# Substitutions in a minibinder against a MerR-type HTH domain

The binder covers a mixed surface of strand, loop and helix on an HTH merR-type domain-containing protein from an Acidobacteriota bacterium. Hydrophobic side chains alternate with arginines along two target strands and their connecting loop, beside the N-terminal segment and a helix bearing a tryptophan.

Target sequence: MSTYSTVEVAELVEVSWDTLNRWIREKKFPVPPVKSLGRIRVRIWTENDVEKVRKYKSGHYRGKGSRKKRKKRTR

Starting binder, 93 residues: SSPEAMARGIIRMFKRNPRKAIRFLKKLYKKAAKSLEGLIKFQEILDIVMDELNKDPGMRKGAQMLMDFLDKASKNADYPAYFDEEEEEEEEQ

The predicted pose of the binder on its target:
């Protein structure tokens, strides 16, 4: 079973970690809880967690080169 | 390098220049955050450093600065960019 840090998730999903952090703050998808790892706090992401981020990205974040919608036409 | 060896080096940095030690820890955390294994090792290093700084009253300022760093890290577990901004402000020496 693969587990990832939040920075790794940003790389896997191909977004800036600023973007990923904003999505986390805005609660765009379920995220694993912050867990204490001794004196630091981390999130431990599973592949299932990463897939939820991918689904959000594909449905809401066009990234580079996507046509800008003017009418909120969703995909 | 073992967590103990790295911690000893960081403790020496704290004795000489706590601001520089914190700057190094920020860079180390940023590298460590690129994997869970790195984060586990980083916390082992921090644990050793904090325990040693807390034993020495002469290191109280360094220990407080480390506690402030950890407090920010815990609030920003998902936001290492905050550390980059802090690095720029701490360049004054």
């Amino acid at each position: 079973m693969s587990t990832y840090s939040t920075v790794e998730v940003a790389e896997l999903v191909e977004v800036s970690w600023d973007t990923l952090n904003r999505w986390i703050r805005e609660k765009k998808f379920p995220v694993p809880p912050v867990k204490s790892l001794g004196r630091i706090r981390v999130r431990i992401w599973t592949e299932n967690d990463v897939e939820k981020v991918r689904k959000y990205k594909s449905g809401h974040y066009r990234g580079k080169g996507s046509r800008k919608k003017r009418k909120k036409r969703t995909r | 390098s073992s967590p103990e060896a790295m911690a000893r080096g960081i403790i020496r940095m704290f004795k000489r220049n706590p601001r520089k030690a914190i700057r190094f820890l920020k860079k180390l955390y940023k590298k460590a955050a690129k994997s869970l294994e790195g984060l586990i090792k980083f916390q082992e290093i921090l644990d050793i450093v904090m325990d040693e700084l807390n034993k020495d009253p002469g290191m109280r300022k360094g220990a407080q600065m480390l506690m402030d760093f950890l407090d920010k890290a815990s609030k920003n577990a998902d936001y290492p960019a905050y550390f980059d901004e802090e690095e720029e402000e701490e360049e004054e020496q």

Binder helix 3 lies against target Leu37 through Val42, helix 4 meets Arg39 and Arg41, and the following loop reaches Trp17 and Asn21. All structures and binding effects here are computed from modelled interfaces, not measured. Substitutions are always in the binder, and the baseline is the best design so far.

## 1. L36F, I40L, D78Y, Y79H

Binder Leu36 rests on target Thr3, Tyr4, Ser5 and Ile44, and Ile40 on Leu37. Asp78 hydrogen-bonds to target Thr6, and Tyr79 touches Asn21. Introducing these substitutions sharply decreases predicted affinity. No reliable pose emerges, and the cause cannot be assigned to any one change.

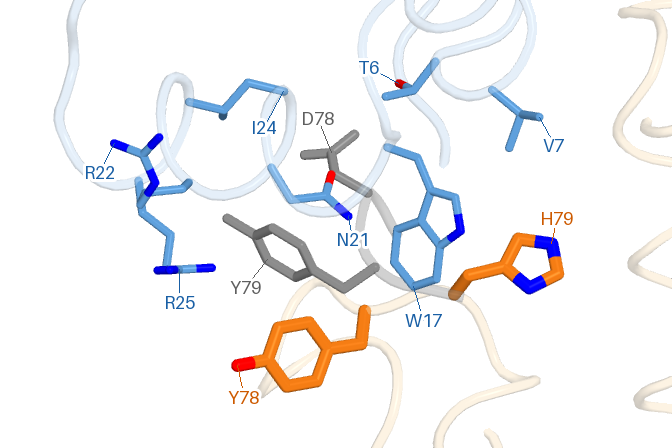
D78Y and Y79H laid onto the earlier pose near target Thr6, Trp17 and Asn21, with old side chains gray, new ones orange and target residues blue. The close-ups each come from a single predicted structure, whose polar contacts are dashed; the description keeps to bonds found in a majority of the models.

## 2. S74N

Binder Ser74, in helix 4, touches target Arg41. Against the baseline, S74N is predicted to make a better binder. Asn74 hydrogen-bonds to the backbone of target Arg39 and Arg41 and contacts Ile40 and Arg41, although binder Asp78 loses its bond to Thr6. The longer amide probably reaches main-chain groups that serine cannot. S74N is carried forward.

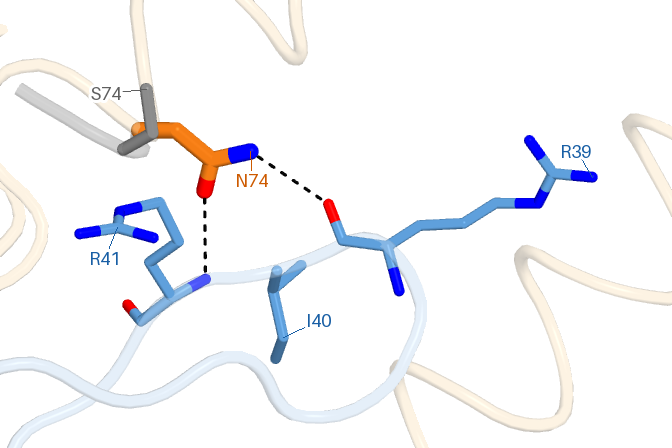
S74N beside target Arg39, Ile40 and Arg41.

## 3. K34Y, D47Y, L70W, A81Y

Binder Lys34 grazes target Ser5, Val7 and Glu8. Asp47 forms a salt bridge with target Arg39, which Leu70 also touches, and Ala81 meets Trp17. Introduced into the baseline, these substitutions produce a large predicted loss in binding. The complex cannot be modelled with confidence, perhaps because the rings crowd the interface and the salt bridge is removed.

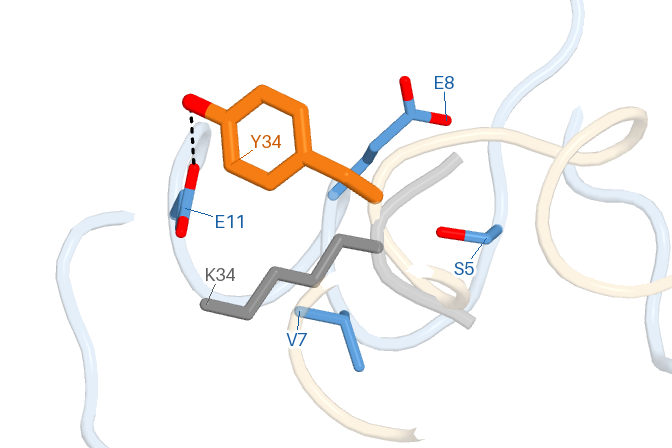
K34Y near target Ser5, Val7 and Glu8.

## 4. L39K, M50K, P80A, A81L

Binder Leu39 sits against target Ile40 and Val42, Met50 against Arg39, and Pro80 and Ala81 against Trp17. The set is predicted to be strongly affinity-reducing, with no dependable pose. Lysines facing hydrophobic residues and an arginine are plausible liabilities, though neither is tested alone.

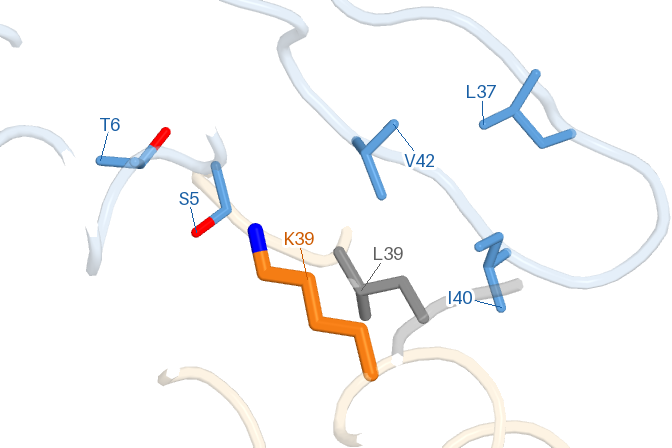
L39K near target Leu37, Ile40 and Val42.

## 5. Y82K

Binder Tyr82 makes no steady contact with the target. With Y82K, predicted binding stays put. Lys82 also finds no lasting partner, which may explain the tolerance. Binder Asp78 trades a salt bridge with target Arg43 for a hydrogen bond to Thr6, and Ala77 leaves Arg41. The baseline is kept.

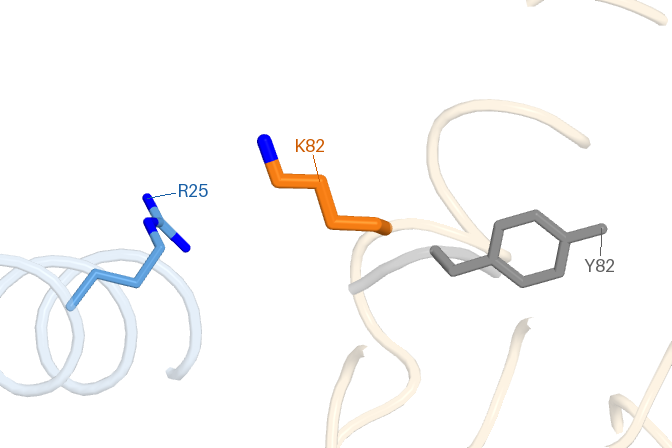
Y82K near target Arg25, with the old binder laid onto the new pose.

## 6. L36R, F42L, L70F, D84M

Binder Leu36 covers the target's N-terminal segment and Ile44, Phe42 touches Ile40, and Leu70 touches Arg39. Asp84 has no steady partner. If these substitutions were made, binding would be expected to suffer badly. The binder has no clear placement, so contacts cannot identify the cause.

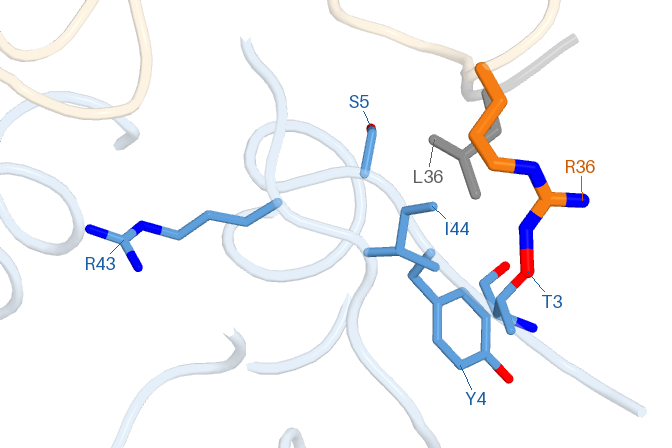
L36R near target Thr3, Tyr4, Ser5 and Ile44.

## 7. Q43I

Binder Gln43 lies along target Leu37, Gly38 and Ile40 and hydrogen-bonds to the Arg39 backbone. Introducing Q43I decreases predicted affinity. Ile43 retains only the Leu37 and Ile40 contacts. Binder Leu46 gains target Ile40, but binder Ile40 loses Leu37. A branched side chain may fit poorly here while offering nothing to replace the hydrogen bond.

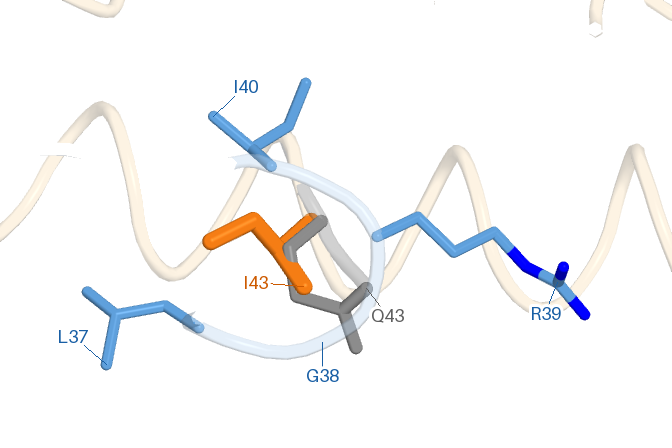
Q43I against target Leu37 through Ile40.

## 8. L70E

Binder Leu70 leans on target Arg39. Against the baseline, L70E is predicted to leave binding about the same. Glu70 keeps the contact and adds a salt bridge, while binder Asp47 gains packing against the same arginine. Since Asp47 already pairs with that charge, a second acid may barely repay the cost of shedding water. Leu70 stays.

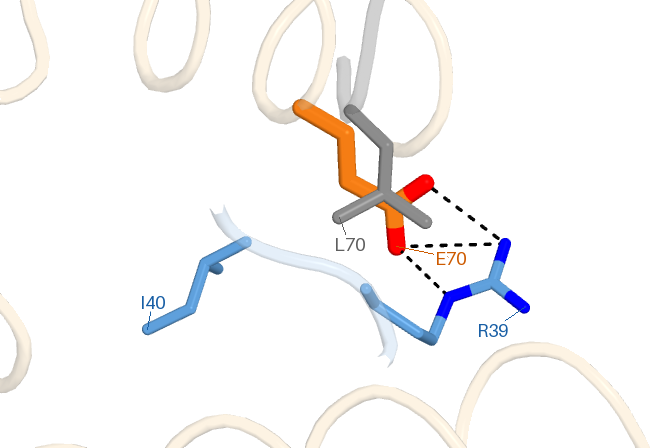
L70E beside target Arg39 and Ile40.

## 9. A77Q

Binder Ala77, in the loop after helix 4, touches target Arg41. Introduced into the baseline, A77Q produces no net change in predicted binding. Gln77 keeps that contact without adding a hydrogen bond, so its extra length seems to buy little. Binder Tyr79 and Ala81 lose target Asn21 and Trp17, respectively. Ala77 stays.

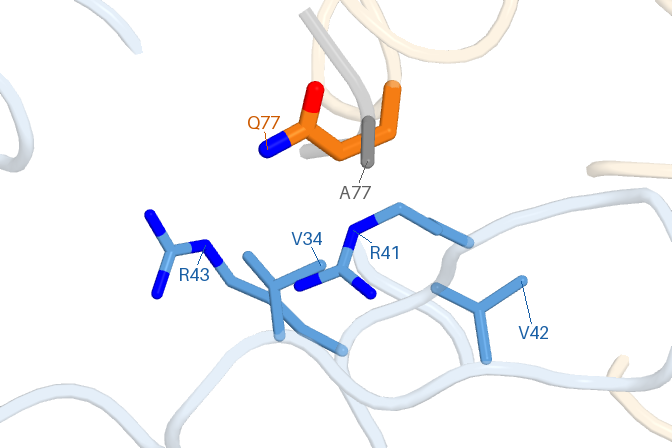
A77Q near target Val34, Arg41 and Arg43.

## 10. L39W

Binder Leu39 nestles against target Ile40 and Val42. L39W is predicted to be affinity-reducing. Trp39 touches the same pair, but binder Leu36 loses target Tyr4 and Ser5. Binder Ala77 moves from Arg41 to Val34, and Asp51 gains a salt bridge with Arg39. The large ring probably disturbs the seating of helix 3.

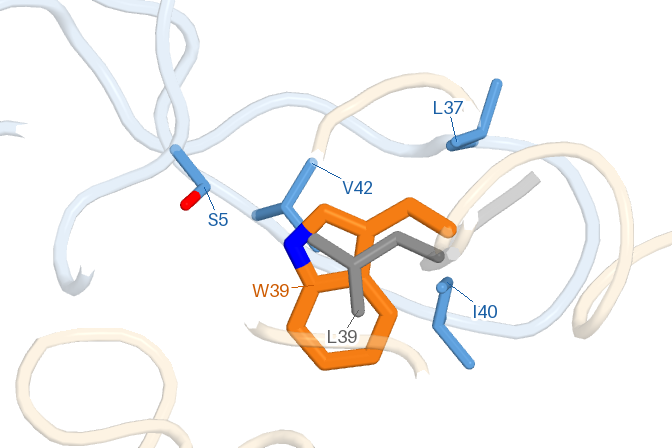
L39W near target Leu37, Ile40 and Val42.

## 11. L36H

Binder Leu36, at the start of helix 3, contacts target Thr3, Tyr4, Ser5 and Ile44. With L36H, predicted binding goes up. His36 keeps all but Ser5, hydrogen-bonds to Thr3 and gains a backbone hydrogen bond to Glu8.

Binder Ser35 adds a backbone bond to target Ser5, Tyr29 reaches Ile40 and Leu46 reaches Arg39, while Ala77 loses Arg41 and Tyr79 loses Asn21. The gain may come from a closer fit of the binder's main chain against this partly polar patch. L36H is carried forward.

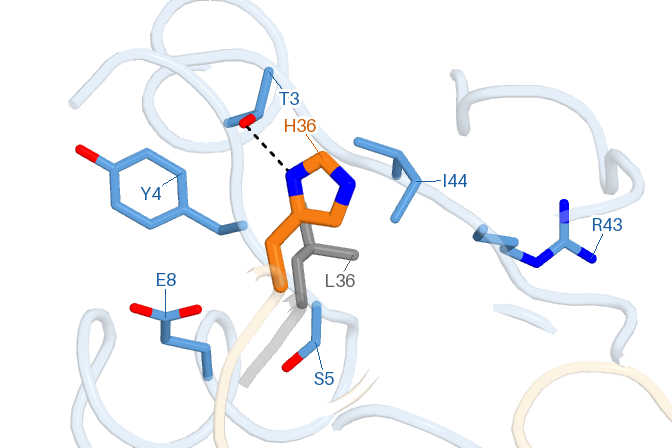
L36H among target Thr3, Tyr4, Glu8 and Ile44.

## 12. L70E

Binder Leu70 still touches target Arg39, now in a baseline containing His36. If L70E were made here, binding would be expected to weaken. The salt bridge forms again, and binder Asp47 and Tyr79 gain contacts with Arg39 and Trp17. However, binder Tyr29, His36 and Gln43 lose target Ile40, Tyr4 and Gly38, respectively. The extra charge pair apparently cannot offset this lost packing, so a substitution that was neutral on one background is costly on another.

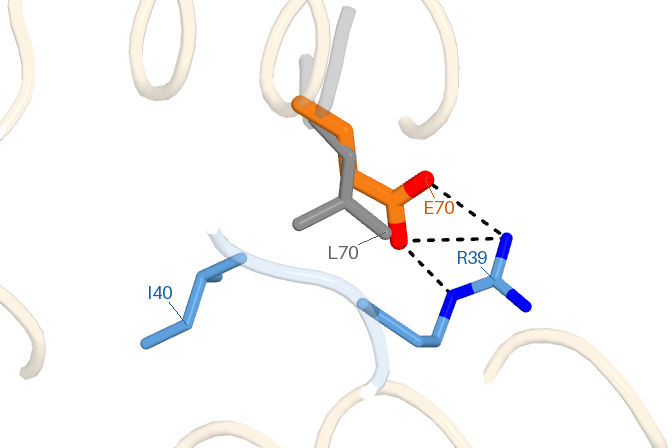
L70E near target Arg39 and Ile40.

## 13. L39F

Binder Leu39 supplies aliphatic contact at target Ile40 and Val42. Introducing L39F greatly decreases predicted affinity and leaves no trustworthy pose. Together with L39W, this suggests that aromatic rings suit the site poorly, though the contacts do not explain why the smaller ring costs more.

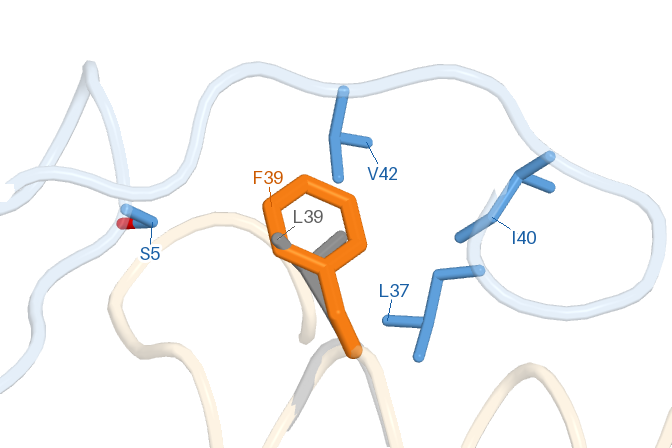
L39F laid onto the earlier pose near target Ile40 and Val42.

## 14. Y29V, L46E, M50E, Y82L

Binder Tyr29 touches target Ile40, Leu46 and Met50 flank Arg39, and Tyr82 brushes Trp17. Against the baseline, this variant is predicted to be a far poorer binder, and its placement is uncertain. Acids near an arginine look complementary, but replacing hydrophobic helix residues may cost packing at the interface or within the binder.

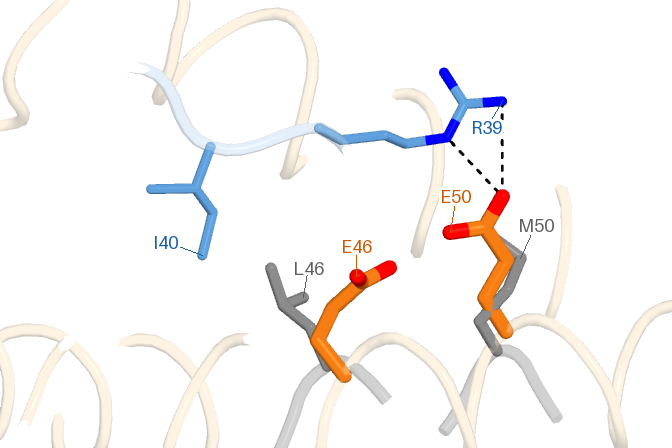
L46E and M50E near target Arg39 and Ile40.

## 15. Q43A, D47N, A77P, A81P

Binder Gln43 contacts target Leu37, Gly38, Ile40 and the Arg39 backbone, and Asp47 pairs with Arg39's charge. Ala77 touches target Val34, and Ala81 touches Trp17. Introduced into the baseline, these substitutions produce a predicted gain in binding.

The pose shifts. Ala43 keeps target Leu37 and Ile40, Asn47 hydrogen-bonds to Arg39, and Pro77 spans Val34 and Arg41. Pro81 has no steady contact, but binder Tyr79 and Pro80 settle against Trp17, and Asp78 gains a backbone hydrogen bond to Asn21. Binder Leu46 loses its packing against Arg39.

The prolines may stiffen the loop, and alanine may fit where isoleucine did not, but no single change can be credited. All four are carried forward.

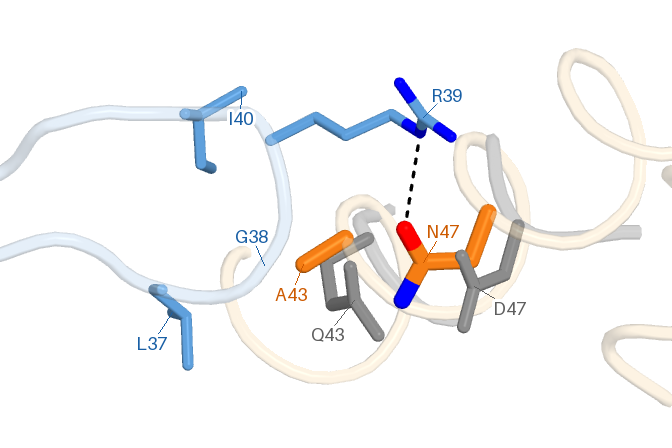
Q43A and D47N beside target Leu37 through Ile40.

## 16. H36M

Binder His36 touches target Thr3, Tyr4 and Ile44, with a hydrogen bond to Thr3 and a backbone bond to Glu8. H36M is predicted to be affinity-neutral. Met36 loses the Thr3 hydrogen bond, keeps the rest and adds contact with Ser5. That bond therefore seems dispensable when the packing and the Glu8 bond persist. His36 stays.

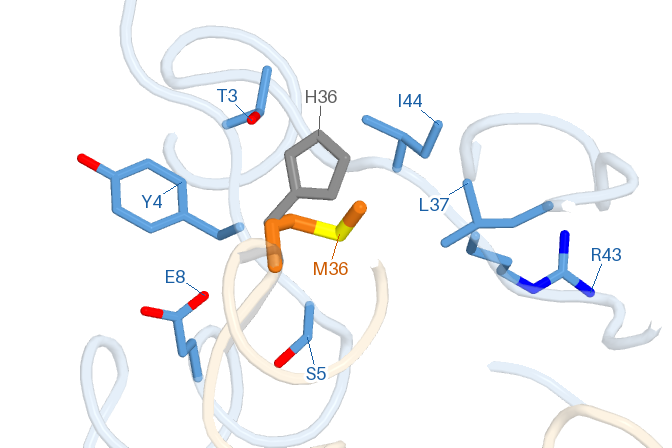
H36M among target Thr3, Tyr4, Ser5, Glu8 and Ile44.

## 17. K34G, I40L, L46Y, N74L

Binder Lys34 lightly touches target Ser5, Val7 and Glu8, and Leu46 skims Arg39 and Ile40. Binder Ile40 meets Leu37, while Asn74 bonds to the backbone of Arg39 and Arg41. With these substitutions, predicted binding goes down steeply, and no convincing pose remains. Leucine cannot make the side-chain hydrogen bonds of Asn74, a likely contributor among the four changes.

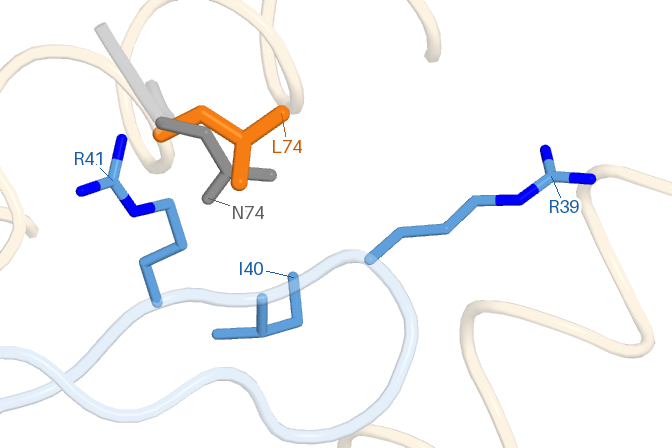
N74L near target Arg39, Ile40 and Arg41.

## 18. L39V, D51N, Y79H, E91F

Binder Leu39 touches target Val42, and Tyr79 touches Trp17. Asp51 and Glu91 have no steady partners. If these substitutions were made, binding would be expected to fall greatly. Val39 and His79 keep their contacts, Asn51 adds a hydrogen bond to target Arg39, and Phe91 remains unengaged. These contacts do not explain the loss.

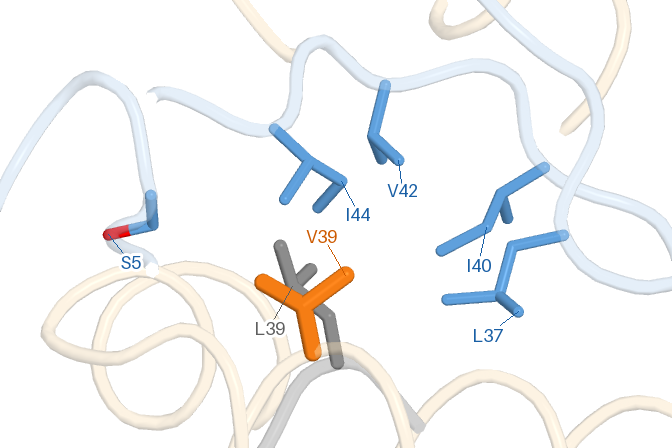
L39V near target Ile40 and Val42.

## What the target favors

The best design is variant 15, which carries L36H, Q43A, D47N, S74N, A77P and A81P. It is predicted to bind far better than the start, with a confidently modelled interface.

Final sequence: SSPEAMARGIIRMFKRNPRKAIRFLKKLYKKAAKSHEGLIKFAEILNIVMDELNKDPGMRKGAQMLMDFLDKANKNPDYPPYFDEEEEEEEEQ

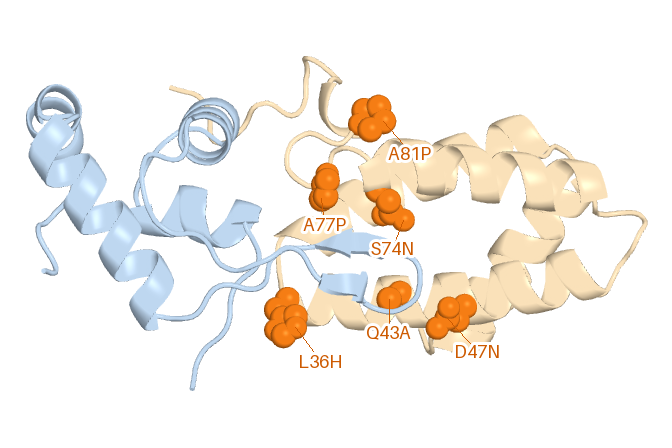
The final complex, with the target pale blue, the binder pale orange and side chains that differ from the start as orange spheres.

The predictions favor a close fit around target Leu37 through Val42. Binder position 74 is well served by asparagine, which bonds to the backbone of target Arg39 and Arg41. Leucine is the preferred residue tested at binder position 39, against Val42, while binder Tyr29, Ile40, Phe42 and Ala43 cover target Leu37 and Ile40. Around target Arg39, the favored design pairs a neutral hydrogen bond from Asn47 with hydrophobic contact from Met50 and Leu70.

At the target's N-terminal patch, binder position 36 takes histidine or methionine, supported by backbone bonds to Ser5 and Glu8. In the binder loop, Pro77 covers target Val34 and Arg41, Asp78 engages Asn21 and Arg43, and Tyr79, Pro80 and Phe83 gather around Trp17. The support for the new prolines, Ala43 and Asn47 applies only to their combination.

The predictions argue against aromatic rings at binder position 39, isoleucine at 43 and an extra acid at 70. They also discourage adding bulk or charge at several packed positions at once.